Designing a minibinder against benzoylsuccinyl-CoA thiolase

The binder covers a patch of benzoylsuccinyl-CoA thiolase made up of an exposed β-strand edge, the largely hydrophobic sheet face beside it, and the surrounding loops. None of these binders has been made or tested; their structures and binding effects are all predictions.

Target sequence: MTEATVPVLDGWFTLDGAAPHLIGTRCAACGTYYFPKLETFCRNPDCESSQFETVELSRRGRLWSFTNACYKPPEPYIAADPFVPYAIAAVELDREKMVVLGQVVDGVGVEDLKAGIEMELVLGTIADANLPEGKLTWKWKPVEGAGQ

Starting binder, 64 residues: GYRYYSFSMELYGIKLDAIQELIERYAEIMAAQLGLTLARVEIRDVERDDDGVYEVDVDFYLYN

Co-folded model of the target and the binder:
Amino acid sequence: MTEATVPVLDGWFTLDGAAPHLIGTRCAACGTYYFPKLETFCRNPDCESSQFETVELSRRGRLWSFTNACYKPPEPYIAADPFVPYAIAAVELDREKMVVLGQVVDGVGVEDLKAGIEMELVLGTIADANLPEGKLTWKWKPVEGAGQ
Amino acid sequence: GYRYYSFSMELYGIKLDAIQELIERYAEIMAAQLGLTLARVEIRDVERDDDGVYEVDVDFYLYN
């Protein structure tokens, strides 16, 4: 069994490799969505509910903002272990109108990204030495032909 | 225990007044991924280049 089959966060996303979903909550009173899950008190200032439904969030959204993580952790990195930058996407989900963060799939850097392009949720492995490397996580992938 | 993470990030397509919130949301996810509690996020430096890209130096303080 490899670390690629172990989710970095149990219960934050579904494990269906073909059609994964983030798992959030929705206020039963006002319908506000939350990710990560919120299960205590609704943060909508016009709402006083503490009742939430667990929901699978939609899988498509638009790239709202994106980041290039350009760092070399101070330890345990050794000069012979090359730093590999990766992109982080902030994606506004089409249905929920909520921005969620995630790594961009390997091989796609900031030079390949443009605000407004369509993104799809997929599963992949963490490739950041500051994080539990090799564990399964959610990632964002540009939909083929996006930005054409 | 206590952990301290320091790095820089290049931020695209974002306004200055949204940077703190975005960094804090990323820090919360990172803390959860590590099984740690986020104590504090500190932005040490913010620079903007001619293309509108922000380079941000950040420190995350996490508890075990």

The binder's second strand runs along the target's edge, with binder S8, E10 and Y12 forming backbone hydrogen bonds to target C70, N68 and F66. Its first helix, from L22 to L34, lies across the sheet face and loops. Each mutant is built from and compared with the incumbent, the best design so far.

Mutant 1. Y12→I + M30→K has a negative predicted effect. In the starting design, binder Y12 rests on target F66 and V110, and binder M30 on target L131. The mutant cannot be placed reliably, so its contacts are unknown. Losing an aromatic ring or bringing a charge up to a leucine could each be costly.

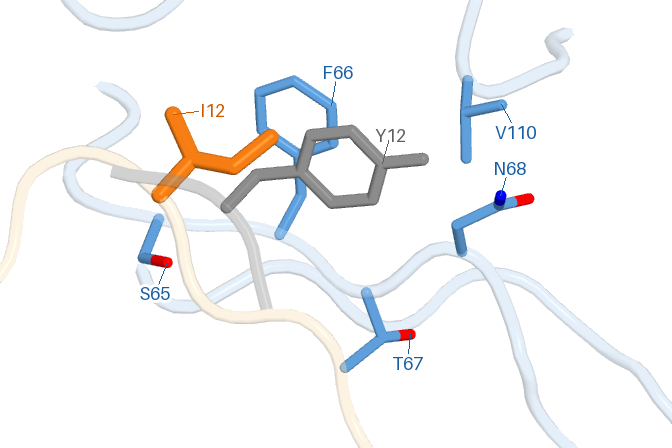
Y12→I near target F66 and V110, with the old side chain gray, the new one orange and target residues blue. Only one of the repeated predictions is pictured each time, with dashes for its possible hydrogen bonds; the text counts only contacts that most of the models share.

Mutant 2. For F7→P + L11→M, the predicted effect is strongly positive, and this mutant becomes the incumbent. Both positions keep their partners, target Y71 and T67 respectively, while binder L22 gains contact with target A90. Proline may stiffen the loop before the pairing strand, and flexible methionine may fit the edge better, but the contacts hardly explain so large a gain and neither swap can be credited alone.

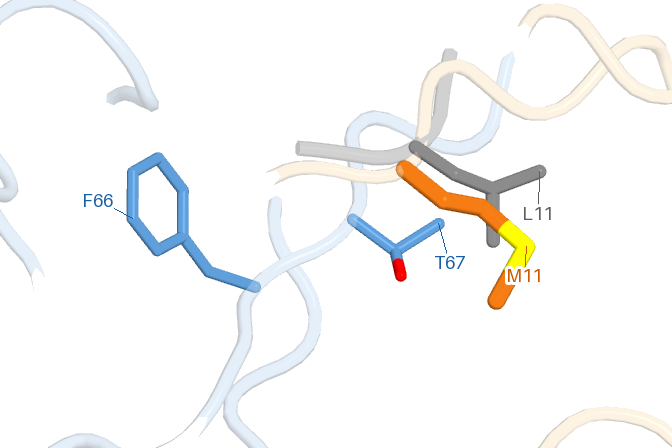
L11→M beside target F66 and T67.

Mutant 3. G13→W + L22→N gives a strongly negative predicted effect. Binder G13, in a loop, only grazes target W64 and S65, whereas binder L22 sits among target W64, A90 and L101. No dependable arrangement emerges for the mutant. Tryptophan may crowd the loop, and polar asparagine is probably a poor match for the hydrophobic patch.

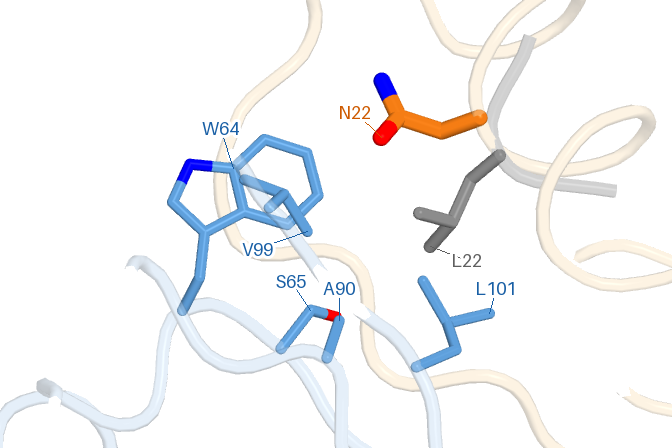
L22→N among target W64, A90 and L101.

Mutant 4. With I14→E + L22→F, the predicted effect is strongly negative. Binder I14 brushes target W64 and S65, but glutamate finds no lasting partner. Phenylalanine keeps target A90 and L101 and trades target W64 for S65, F66 and T67, while binder M11 leaves target T67. The ring may intrude on the strand pairing, or the loop may not tolerate a charge.

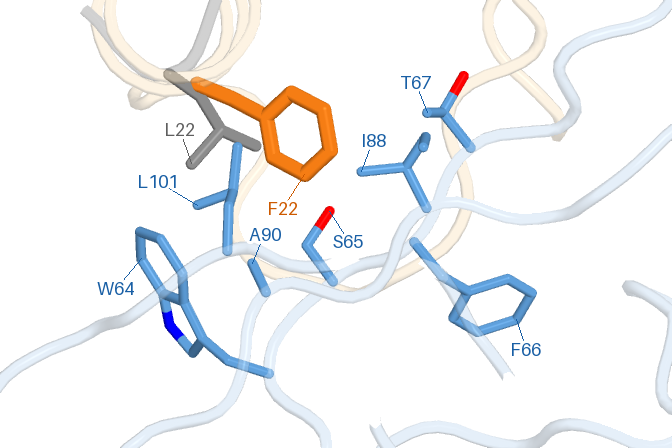
L22→F with target W64, F66, T67, A90 and L101.

Mutant 5. The single swap G13→M has a strongly negative predicted effect. Methionine reaches target W64 and A115, where glycine made little contact, but binder L22 loses target A90. A plausible reading is that the loop needs glycine's small size or backbone freedom to seat the neighbouring helix.

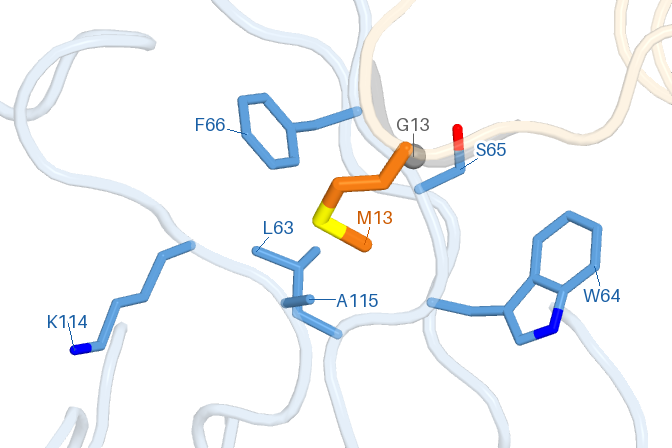
G13→M near target W64, S65 and A115.

Mutant 6. The predicted effect of Y12→L + Y26→F is strongly negative. Leucine removes the ring that lies against target F66 and V110, and phenylalanine removes the hydroxyl through which binder Y26, on the helix, bonds to target Y86. Either loss could matter, but the modelled complex is too uncertain to show what replaces these contacts.

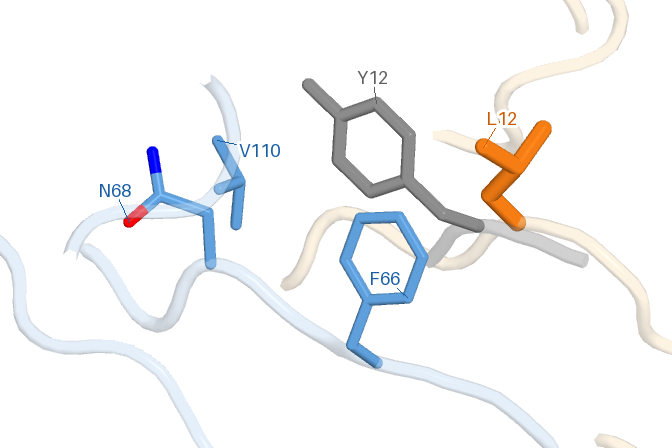
Y12→L, laid onto the earlier design's pose, near target F66, N68 and V110.

Mutant 7. Two loop swaps, P7→I + I14→W, produce a strongly negative predicted effect. The incumbent's P7 lies against target Y71, and its I14 skims target W64 and S65. The mutant has no trustworthy placement. Isoleucine may loosen a turn that proline holds, or tryptophan may be too bulky for its site.

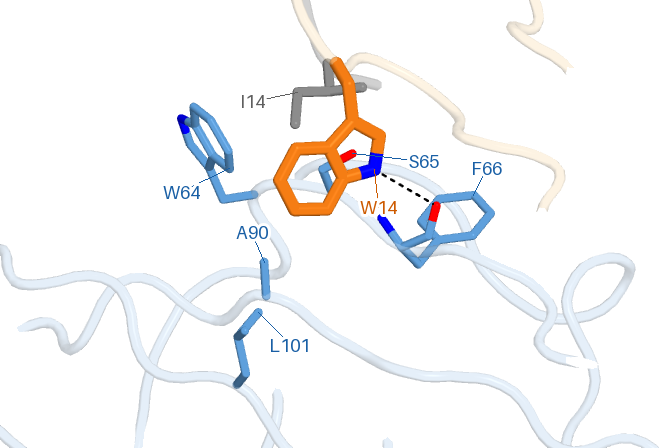
I14→W near target W64, S65 and F66.

Mutant 8. For Y26→L alone, the predicted effect is negative. Leucine still touches target I88 but cannot make tyrosine's hydrogen bond to target Y86, and binder M11 loses target T67. Hydrophobic contact alone therefore seems insufficient here: tyrosine supplies both a ring for packing and a polar tip that reaches a partner.

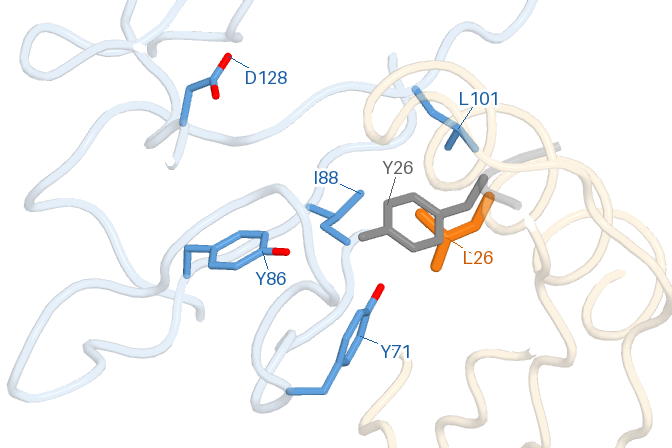
Y26→L beside target Y86 and I88.

Mutant 9. E10→Q + Y26→E has a strongly negative predicted effect. On the strand, glutamine preserves the hydrogen bonds to target N68, though not the packing. On the helix, glutamate bonds to target T67 instead of Y86. The binder shifts, and its M11, L22 and I29 lose target T67, A90 and L101 respectively. A carboxylate against target I88 and L101 is the likelier culprit, although the swaps are not separated.

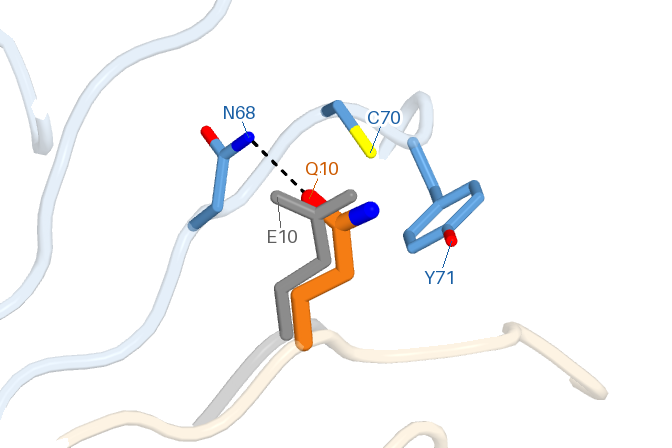
E10→Q beside target N68 and C70.

Mutant 10. Combining M9→Q + Y12→I gives a strongly negative predicted effect. Both sit on the pairing strand, where binder M9 meets target T67 and binder Y12 meets target F66 and V110. As in mutants 1 and 6, no reliable complex results. Their shared loss of binder Y12 suggests that it matters, but each also carries a second swap.

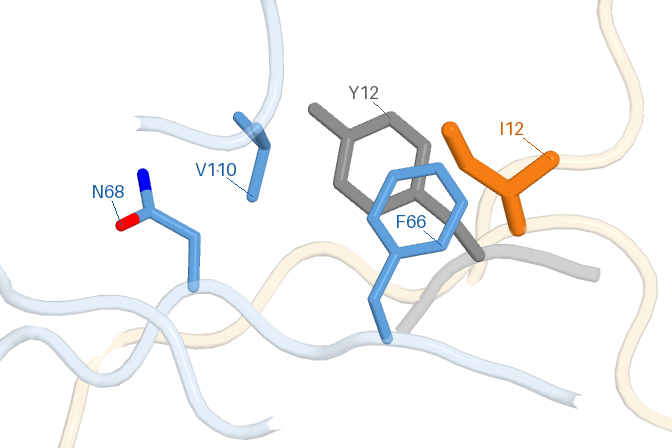
Y12→I, laid onto the earlier design's pose, with target F66, N68 and V110.

Mutant 11. The predicted effect of R3→T + G13→M is strongly negative. Binder R3, on the first strand, has no steady partner, and threonine only grazes target E75. Methionine contacts target F66 and A115, but binder Y26 loses its bond to target Y86 and binder I29 leaves target L101. As in mutant 5, a side chain at position 13 appears to gain local contact at the helix's expense.

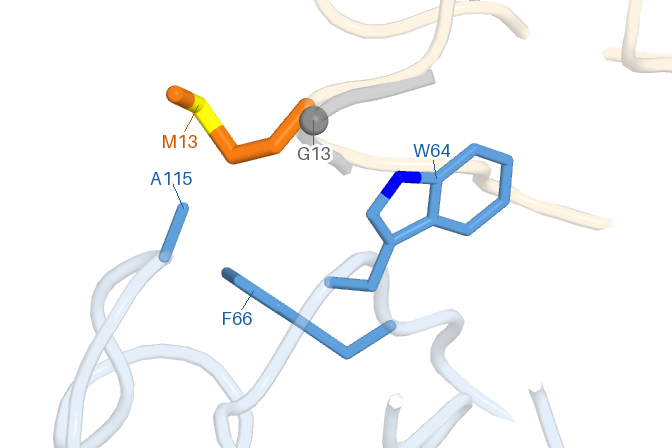
G13→M with target W64, F66 and A115.

Mutant 12. Q33→M has a positive predicted effect and is carried into the new incumbent. At this helix position, glutamine touches target V8 and L9; methionine keeps both and extends to target L131 and W138. Binder M30 also settles against target L131, although binder E10 stops packing against target N68. Replacing a polar amide with a flexible, nonpolar side chain probably suits this hydrophobic cluster.

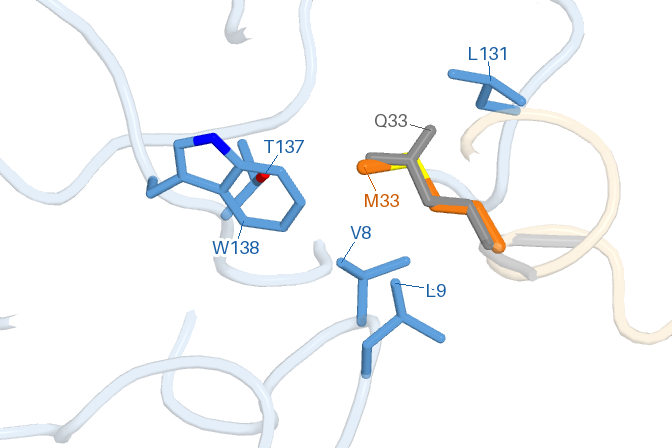
Q33→M among target V8, L9, L131 and W138.

Mutant 13. For M9→F + R25→M, the predicted effect is about neutral, and the incumbent stays. Phenylalanine keeps target T67 and adds target A69, while binder Y12 loses its backbone bond to target S65. On the helix, methionine exchanges arginine's hydrogen bond to the backbone of target V99 for contact with target L101. The gains and losses may simply balance.

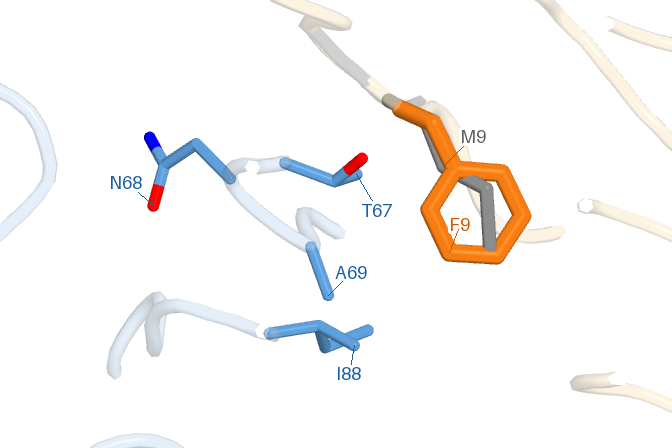
M9→F near target T67, A69 and I88.

Mutant 14. Y5→M + S6→W yields a strongly negative predicted effect. Binder Y5, on the first strand, rests on target N130, whereas methionine has no stable contact. In the adjoining loop, tryptophan lies against target P73, where serine only brushed target K72. The binder moves, and the backbone bond from its S8 to target C70 breaks, suggesting that one or both swaps pry open this end of the pairing.

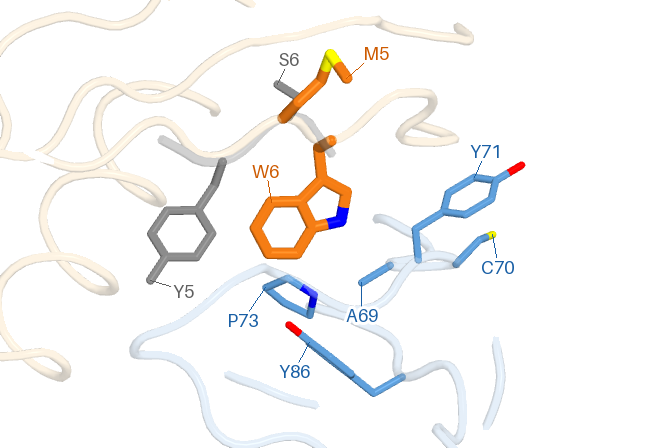
Y5→M + S6→W near target C70, Y71 and P73, with the old binder laid onto the new pose.

Mutant 15. On its own, M9→F has an essentially neutral predicted effect and is not kept. The ring again adds target A69 to the existing contact with target T67, and binder Y12 again loses its bond to target S65. The site seems to have room for an aromatic side chain without rewarding it.

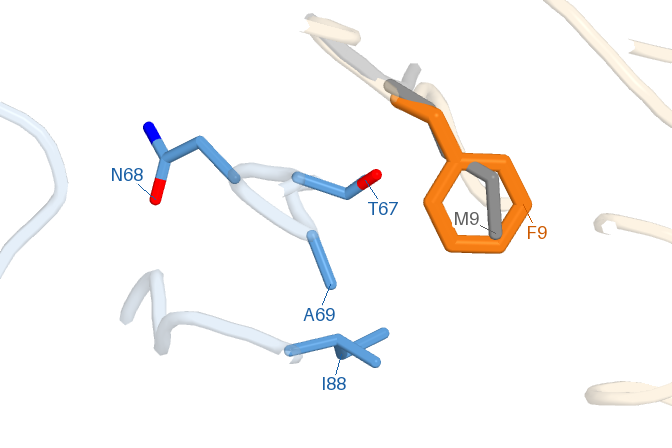
M9→F beside target T67, N68 and A69.

Mutant 16. With R25→M alone, the predicted effect is roughly neutral, leaving the incumbent in place. The hydrogen bond to target V99 gives way to packing against target L101, and binder E10 regains its packing with target N68. Position 25 apparently serves about equally well through polar or nonpolar contact.

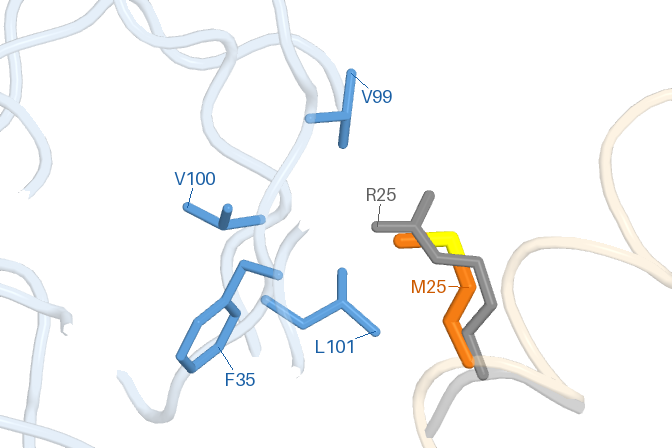
R25→M near target V99 and L101.

Mutant 17. Y5→R has a negative predicted effect. Arginine does not maintain tyrosine's contact with target N130. Binder Y4 picks up target Y71 and K72, but binder S8 loses its backbone bond to target C70, and binder M9 and M11 both leave target T67. Together with mutant 14, this suggests that binder Y5 helps hold the neighbouring strand in position.

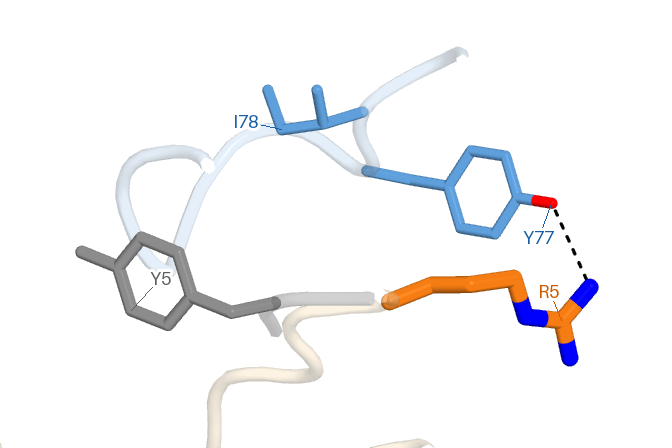
Y5→R with target Y77 and I78, the old binder laid onto the new pose.

Mutant 18. The predicted effect of S8→Y + M9→F is positive, and both swaps enter the incumbent. Tyrosine retains serine's backbone bond to target C70 and adds packing against target C70 and K72. Phenylalanine touches target T67 and A69 as before. Because M9→F alone is neutral, the gain probably comes from the tyrosine ring covering the strand edge, though S8→Y is never tried without its partner.

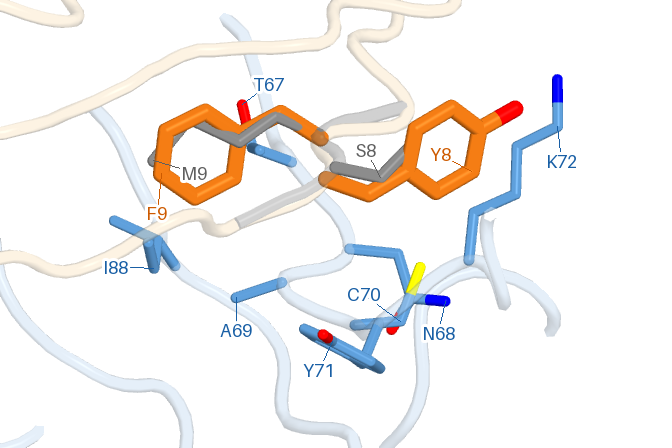
S8→Y + M9→F along target T67, A69, C70 and K72.

Mutant 18 is the best design overall, carrying F7→P + S8→Y + M9→F + L11→M + Q33→M. Relative to the start, the predicted effect is strongly positive, and the interface is modelled with confidence.

Final sequence: GYRYYSPYFEMYGIKLDAIQELIERYAEIMAAMLGLTLARVEIRDVERDDDGVYEVDVDFYLYN

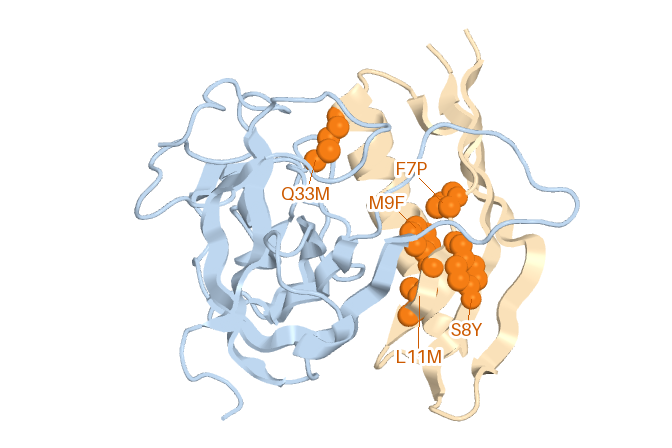
The whole final complex, with the target pale blue, the binder pale orange and side chains that differ from the start as orange spheres.

The predictions favor a binder that pairs its backbone with target F66, N68 and C70 and covers that edge with sizeable side chains. On the binder, this means tyrosine at 8, probably tyrosine at 12, and either methionine or phenylalanine at 9, with E10 bonding to target N68. Proline at 7 and methionine at 11 are favored as a pair, while tyrosine at 5 and glycine at 13 appear to support the strand from either side.

On the binder's helix, the predictions favor tyrosine at 26 to reach target Y86 and methionine at 33 to meet target V8, L9, L131 and W138. Leucine seems to suit position 22, against target A90 and L101, although its replacements come only in double mutants. Position 25 accepts arginine or methionine. Binder I29, A32 and L34 add nonpolar contacts but are never varied.

The changes to avoid are a large side chain at binder position 13 and loss of the tyrosine at 5 or 26. Less certainly, the same goes for aliphatic residues at 12, tryptophan at 6 or 14, and charges at 14, 26 or 30. An added contact tends to improve predicted binding only when the strand pairing and helix packing stay in place.